Q: What is the target?

A: It is a nucleotide-binding protein of the UspA, or universal stress protein, family.

Q: Here is its sequence: MTVLVAVADDEVSAGVVDVASKLGSCLDEELYVVHLTENEYANADERQVRDDLREQFEGKDVAFEVAIEHINRSGLRTSAAVGRQLADLADDVSINHVVIGHRSKSWLGKFTEGHTALVVADGVEVPVTVVPEDLDRSVL

And here is the starting design, a 66-residue minibinder: DSELERLLARGIVLVIKLSDNRWMFVFKDKEPGVYIPTFVPFKRKITRKEAREEAMKLKKILFGNN

A model of the two together, with the target as the first chain:
Amino acid sequence: MTVLVAVADDEVSAGVVDVASKLGSCLDEELYVVHLTENEYANADERQVRDDLREQFEGKDVAFEVAIEHINRSGLRTSAAVGRQLADLADDVSINHVVIGHRSKSWLGKFTEGHTALVVADGVEVPVTVVPEDLDRSVL
Amino acid sequence: DSELERLLARGIVLVIKLSDNRWMFVFKDKEPGVYIPTFVPFKRKITRKEAREEAMKLKKILFGNN
Repeated sequence: MTVLVAVADDEVSAGVVDVASKLGSCLDEELYVVHLTENEYANADERQVRDDLREQFEGKDVAFEVAIEHINRSGLRTSAAVGRQLADLADDVSINHVVIGHRSKSWLGKFTEGHTALVVADGVEVPVTVVPEDLDRSVL
Repeated sequence: DSELERLLARGIVLVIKLSDNRWMFVFKDKEPGVYIPTFVPFKRKITRKEAREEAMKLKKILFGNN
């Protein structure tokens, strides 16, 4: 079983890293870190992005793999396409938990970035945790 | 929203039923206005008591309150 970690940027907030790493460690599972992007990286740039992402998870007591996937819009808005792609991935791999970053601390009143999480939560049979991107890790 | 924030300010983990087998747990971070929602499906209909027990398990994982 594996924890799926969805990152929308080439940088991952420390809060997302800490929540995902703690879940993987406590569940005795590895992390599958997926960067979904519309960018068309040259091969050298893609490798640099992958190495940068790996560095953000190094030093945690958890095994991980990093993948970069291109967003398949299929006529959808980007957030909906990301949500669909993550749900499909969760069905295709032995995923038992999904972690998604969220740009707003006010989840309850500012729900614009939560659309991806809702699409994933509706499409999967596993828990989906939504982490504010600027979460202070000292409280985890 | 304002009632939810008031309950979370009291240190209460919110256990919200979305459907017979889907629940949402809302955890409060120590920073004001920071919340960590988790959407949880279950393979069967569960009671609120059972859902709260699962929410407490996840809280211990996320916050380390053993």

Where does it sit on the target?

A: The binder's third strand pairs with the target strand running from V128 to V130. Binder R22 reaches target E125 in the adjoining loop, and the binder's second helix rests against target L23 and C26. Every structure and binding effect discussed here is computed rather than measured.

Q: Each variant is built on the best design so far, the incumbent, and compared with it. Is binding preserved with M to K at position 24?

A: Preserved and improved, the predictions say, so this becomes the incumbent. M24, in the binder's second strand, has no lasting target contact, whereas K24 forms a salt bridge with target E113. The pose also shifts, so the charge pair may not be the whole explanation.

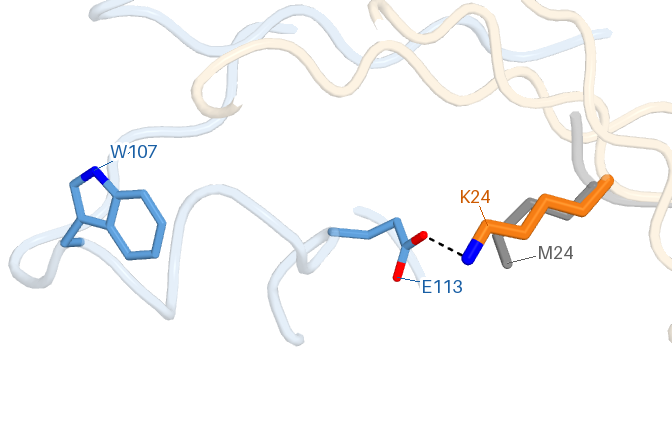
M to K at position 24 near target W107 and E113, with the old side chain gray, the new one orange and target residues blue. Only one of the repeated predictions is pictured each time, with dashes for its possible hydrogen bonds; the text counts only contacts that most of the models share.

Q: Does P to N at position 41 reduce affinity?

A: Yes, predicted affinity falls sharply. P41, in the third strand, nestles against target E125, V126 and P127, and with asparagine no reliable pose emerges. That loop probably suits a compact, rigid ring better than a flexible polar side chain.

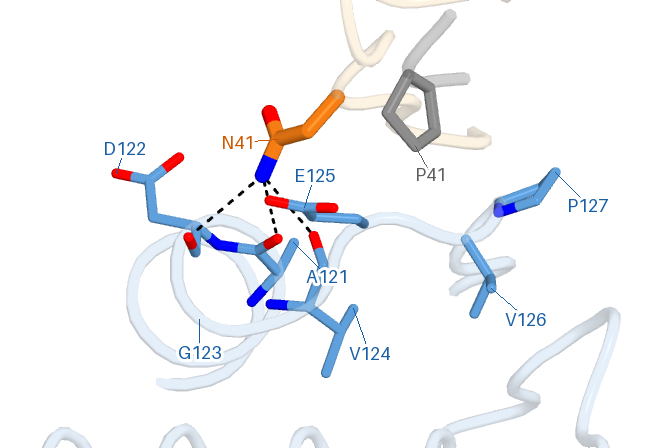
P to N at position 41, with target A121 through P127.

Q: In the model, does Y to L at position 35 tighten or loosen the complex?

A: Neither, so the incumbent stays. Y35, in the third strand, lies against target F111. Leucine only grazes target P132, while binder F39 gains contact with target A117, perhaps offsetting the lost aromatic packing.

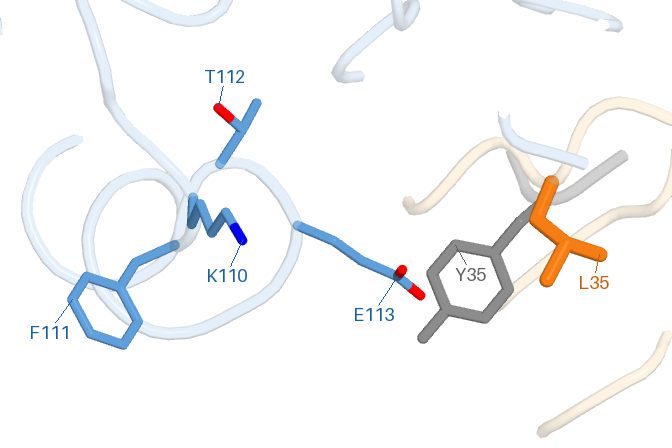
Y to L at position 35, with target K110 through E113.

Q: Is the variant with R to H at position 22 worse at binding than the incumbent?

A: Yes, it is predicted to be far worse. From the second strand, R22 hydrogen-bonds to the backbone of target A121 and forms a salt bridge with E125. Histidine bonds to target D122 instead, and the pose moves. Shorter and mostly uncharged, it probably cannot do both of arginine's jobs.

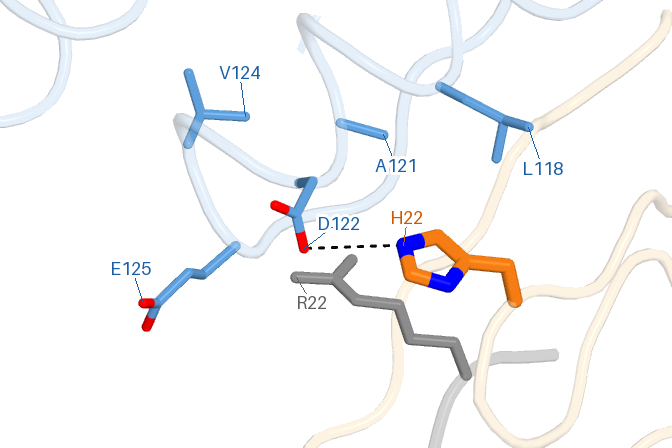
R to H at position 22, with target A121, D122 and E125.

Q: Briefly, what does E to K at position 3 do to binding?

A: It has essentially no predicted effect and is not kept. Neither side chain at this first-helix position steadily touches the target.

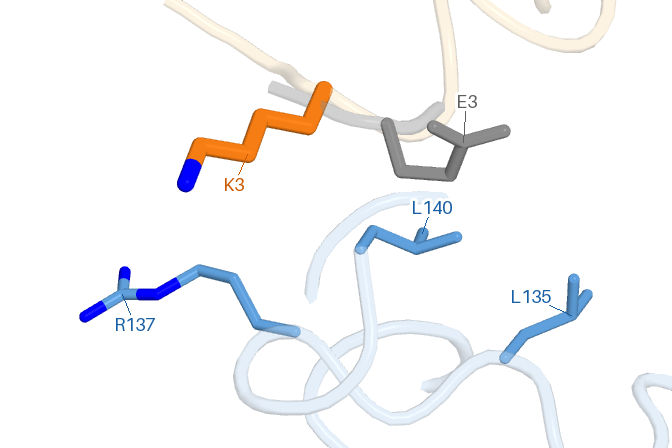
E to K at position 3, with target L135, R137 and L140.

Q: Will the target be bound less tightly after I to W at position 36?

A: Yes, much less tightly in the model. I36, in the third strand, brushes target T129, V130 and P132. Tryptophan leaves no dependable pose, which suggests that its bulk does not fit beside the paired strands.

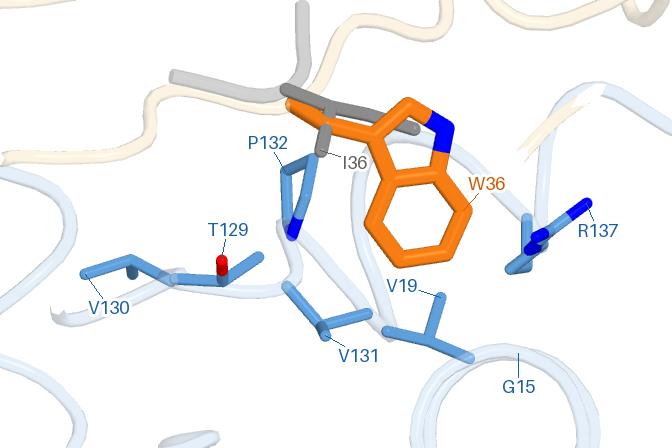
I to W at position 36, with target V19 and T129 through P132.

Q: Is binding preserved with I to V at position 36 plus T to L at position 38?

A: No, predicted binding is greatly reduced, and the binder cannot be placed with confidence. T38, also in the third strand, touches and hydrogen-bonds to target T129. Leucine lacks its hydroxyl, and valine shortens the side chain near target P132. Either substitution could be responsible.

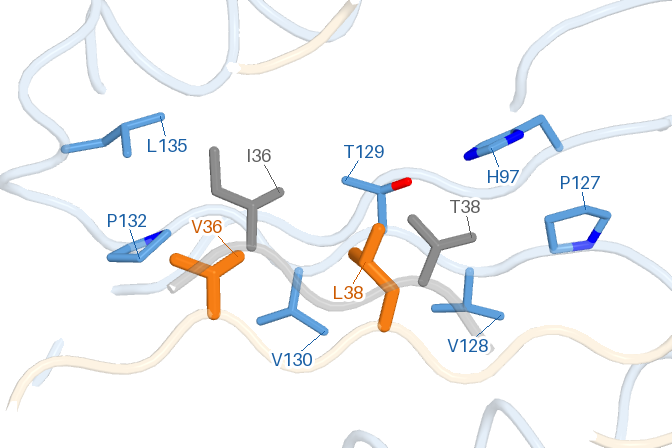
I to V at position 36 and T to L at position 38, with target T129, V130 and P132.

Q: Does P to I at position 37 reduce affinity?

A: No, it raises predicted affinity, and this variant becomes the incumbent. Both residues make a backbone hydrogen bond with target V130, although the pose shifts. Proline has a constrained backbone and no amide hydrogen, so replacing it may let the third strand pair more comfortably.

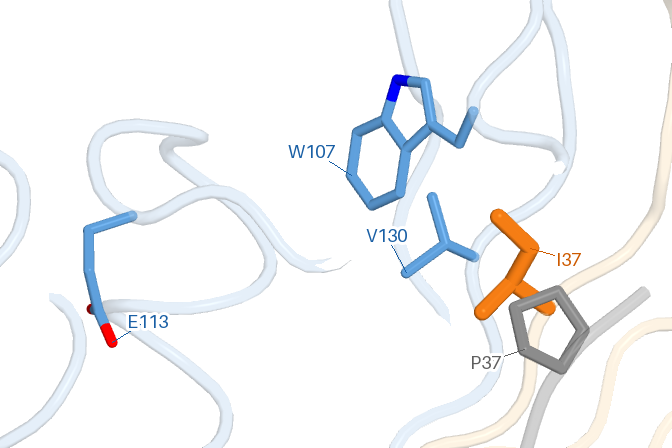
P to I at position 37, with target W107, E113 and V130.

Q: Do V to S at position 34 and I to V at position 37 tighten or loosen the modelled complex?

A: It is about unchanged, and neither is kept. V34, in the loop before the third strand, rests on target P132, while serine only skims P132, D134 and L135. Valine at 37 retains the backbone bond to target V130.

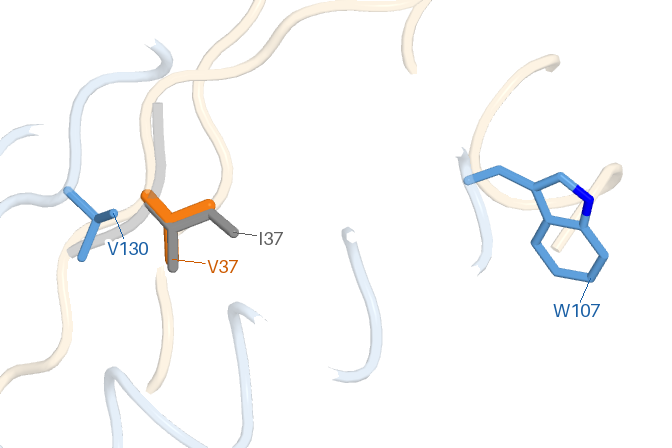
I to V at position 37, with target W107 and V130.

Q: Is the variant with K to E at position 24 a worse binder than the incumbent?

A: No, it is predicted to be equivalent, and K24 stays. In the incumbent's pose, lysine merely brushes target K110, and glutamate finds no stable partner. The earlier salt bridge is already absent, which may explain why the charge can be reversed.

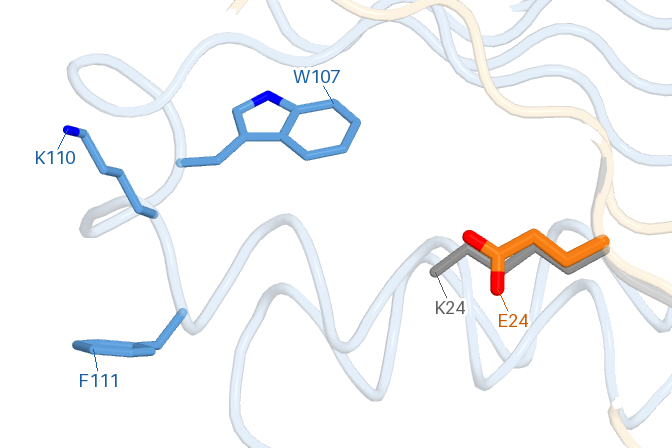
K to E at position 24, with target W107, K110 and F111.

Q: In short, how do I to L at position 16 and P to L at position 41 affect binding?

A: They severely impair predicted binding. Position 16, in the first strand, has no steady target contact either way. L41 gives up proline's packing for glancing contacts with target A121, D122, V124 and E125, and binder R22 loses its bond to the A121 backbone. New salt bridges, from R22 to target D122 and binder K43 to target E125, do not compensate, nor does binder F39 meeting target A117. Losing proline is the likelier cause, given the asparagine result, but it is not isolated here.

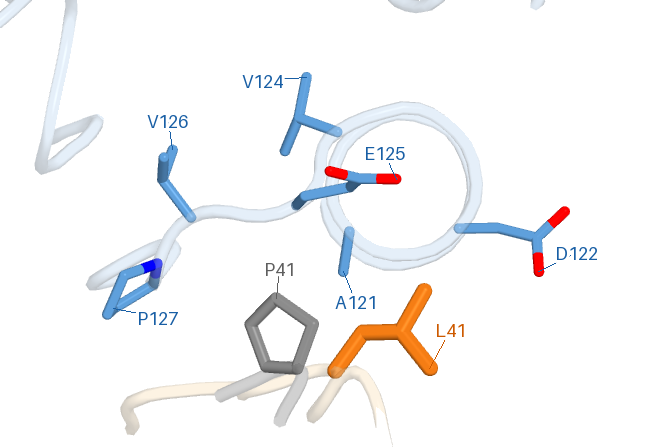
P to L at position 41, with target A121, D122 and V124 through P127.

Q: Will the target be held less tightly after K to R at position 30 and I to M at position 36?

A: No, about equally tightly in the model, so the incumbent stands. R30 reaches from its loop to target V139, where lysine has no lasting contact. M36 replaces light touches with packing against target V19, T129, V131 and P132. Binder D29, however, now presses against target D136, and their like charges may cancel any gain.

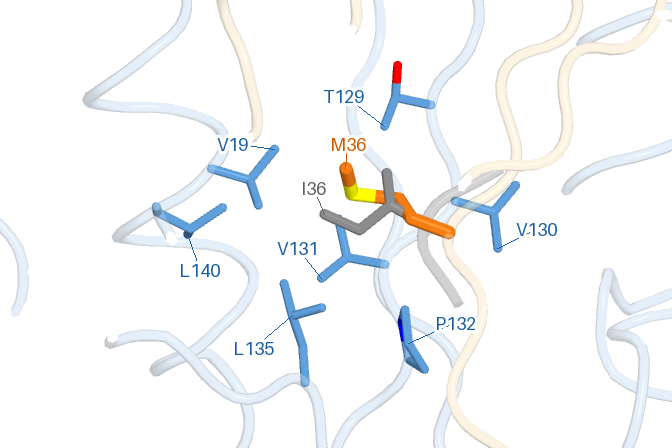
I to M at position 36, with target V19, T129, V131 and P132.

Q: Is binding preserved with L to A at position 4 and D to T at position 29?

A: It is predicted to improve, and both pass into the new incumbent. In the first helix, A4 loses leucine's contact with target L108. In the loop, T29 keeps aspartate's contact with target V139 and adds L135, while binder K30 gains a backbone hydrogen bond with V139. Uncharged threonine plausibly suits this hydrophobic patch near target D136, though neither substitution can be credited alone.

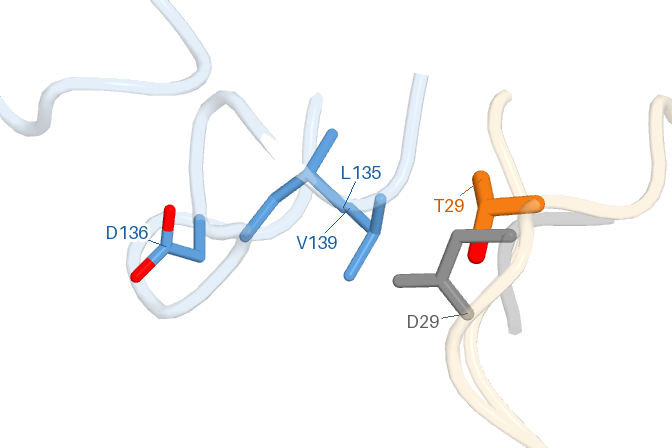
D to T at position 29, with target L135, D136 and V139.

Q: Does N to W at position 65 reduce affinity?

A: No, computed affinity stays about level, and N65 remains. Neither residue engages the target from the binder's tail.

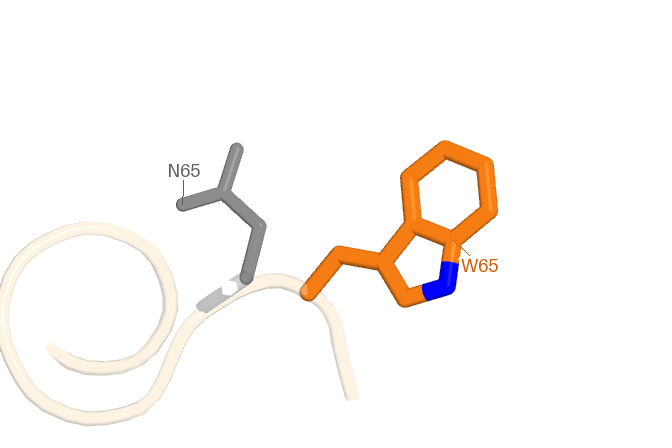
N to W at position 65, with the old binder laid onto the new pose and no target residue close enough to draw.

Q: Does L to I at position 18 tighten or loosen the modelled complex?

A: Neither, so L18 stays. This first-strand position makes no sustained target contact with either isomer.

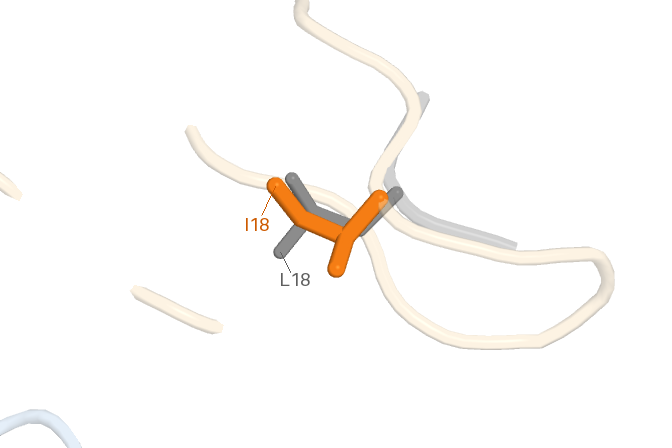
L to I at position 18, with no target residue close enough to draw.

Q: Does the variant with V to S at position 34 and I to Q at position 37 bind worse than the incumbent?

A: No, it is predicted to be comparable, and is not adopted. S34 contacts target L135 in place of P132, and binder T38 loses its packing against target T129. Q37 keeps the bond to target V130, suggesting that the backbone matters more than the side chain here.

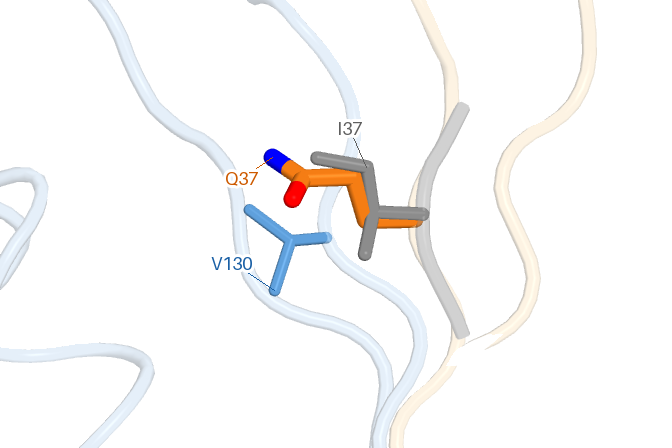
I to Q at position 37, with target V130.

Q: Briefly, what do E to N at position 31 and F to I at position 39 do to binding?

A: There is little predicted effect, and neither is kept. In the loop, N31 trades contact with target V139 for a hydrogen bond to the S138 backbone. I39 keeps phenylalanine's contacts with target L118, A121 and the V128 backbone, but loses V130. Binder K30 and L58 pick up target S138 and H97 respectively, while binder T38 stops packing against T129. The gains and losses may balance.

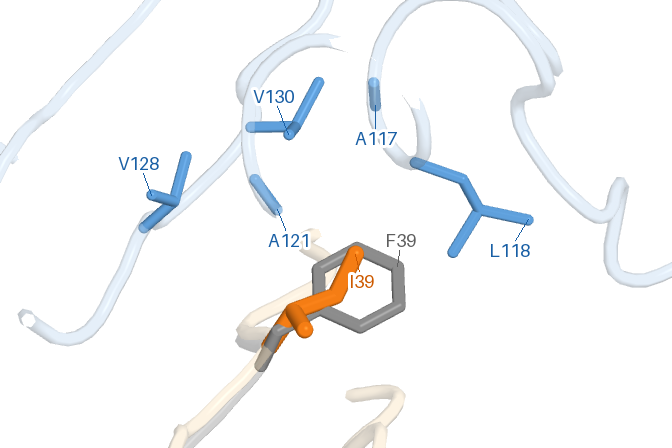
F to I at position 39, with target L118, A121, V128 and V130.

Q: Will the target be bound less tightly after I to F at position 36?

A: Yes, less tightly in the predictions, so I36 stays. Isoleucine now rests on target L135, and phenylalanine adds V19, V131, P132 and L140. The extra contacts do not explain the loss, though a rigid ring may crowd this spot where flexible methionine can adapt.

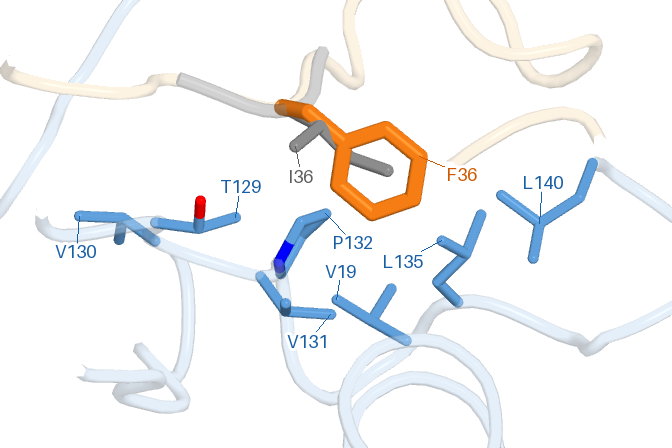
I to F at position 36, with target V19, V131, P132, L135 and L140.

Q: Is binding preserved with I to M at position 37 and F to Y at position 39?

A: Yes, essentially preserved in the model, and the incumbent stays. M37 adds packing against target F111, E113 and V130. Y39 loses target L118 but touches and hydrogen-bonds to E113. Both backbone bonds persist, and the new contacts bring no evident net benefit.

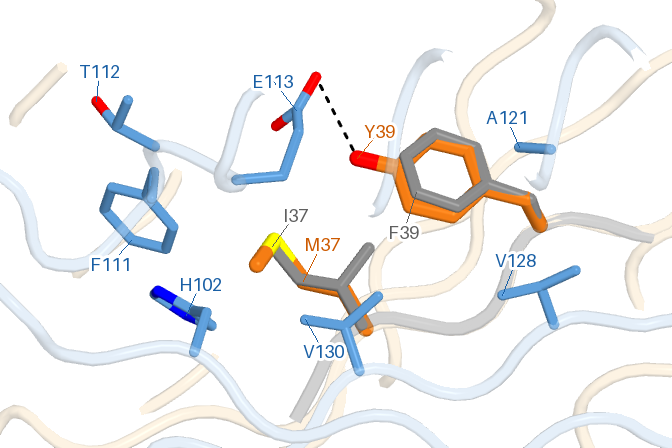
I to M at position 37 and F to Y at position 39, with target F111, E113, A121, V128 and V130.

Q: Which design is best overall?

A: The one combining L to A at position 4, M to K at position 24, D to T at position 29 and P to I at position 37. It is predicted to bind far better than the start, with a confidently modelled interface.

Its sequence is: DSEAERLLARGIVLVIKLSDNRWKFVFKTKEPGVYIITFVPFKRKITRKEAREEAMKLKKILFGNN

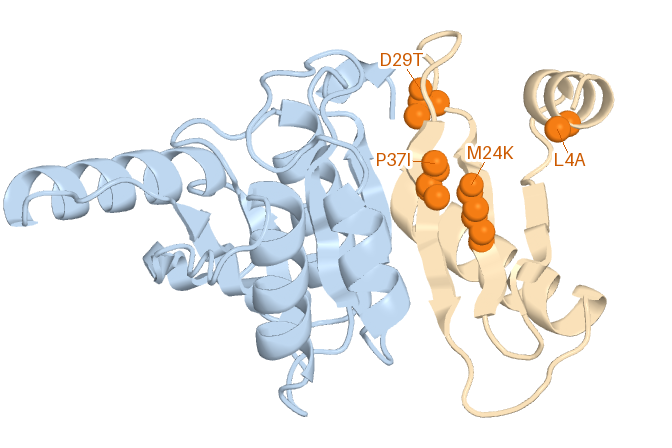
The whole final complex, with the target pale blue, the binder pale orange and side chains that differ from the start as orange spheres.

Q: What does this target want from a binder?

A: The predictions favor a strand whose positions 37 and 39 pair with the backbone of target V130 and V128. Position 37 accepts several replacements for proline, and 39 suits a hydrophobic or aromatic side chain against target A121. At the neighbouring target loop, they favor binder R22 for its reach and charge toward E125, and P41 for its compact ring. Binder T38 against target T129 also looks worth keeping, though it is never changed alone.

Around that core, the favored design lays I61 and L62 against target L23, and F63 against target L140. Its loop puts uncharged T29 beside target L135 and V139, with binder K30 bonded to the V139 backbone.

The predictions argue against aromatic rings at 36, proline at 37, histidine at 22 and replacing P41. Substitutions at 3, 18 and 65 make little difference, as does reversing the charge at 24 once I37 is present.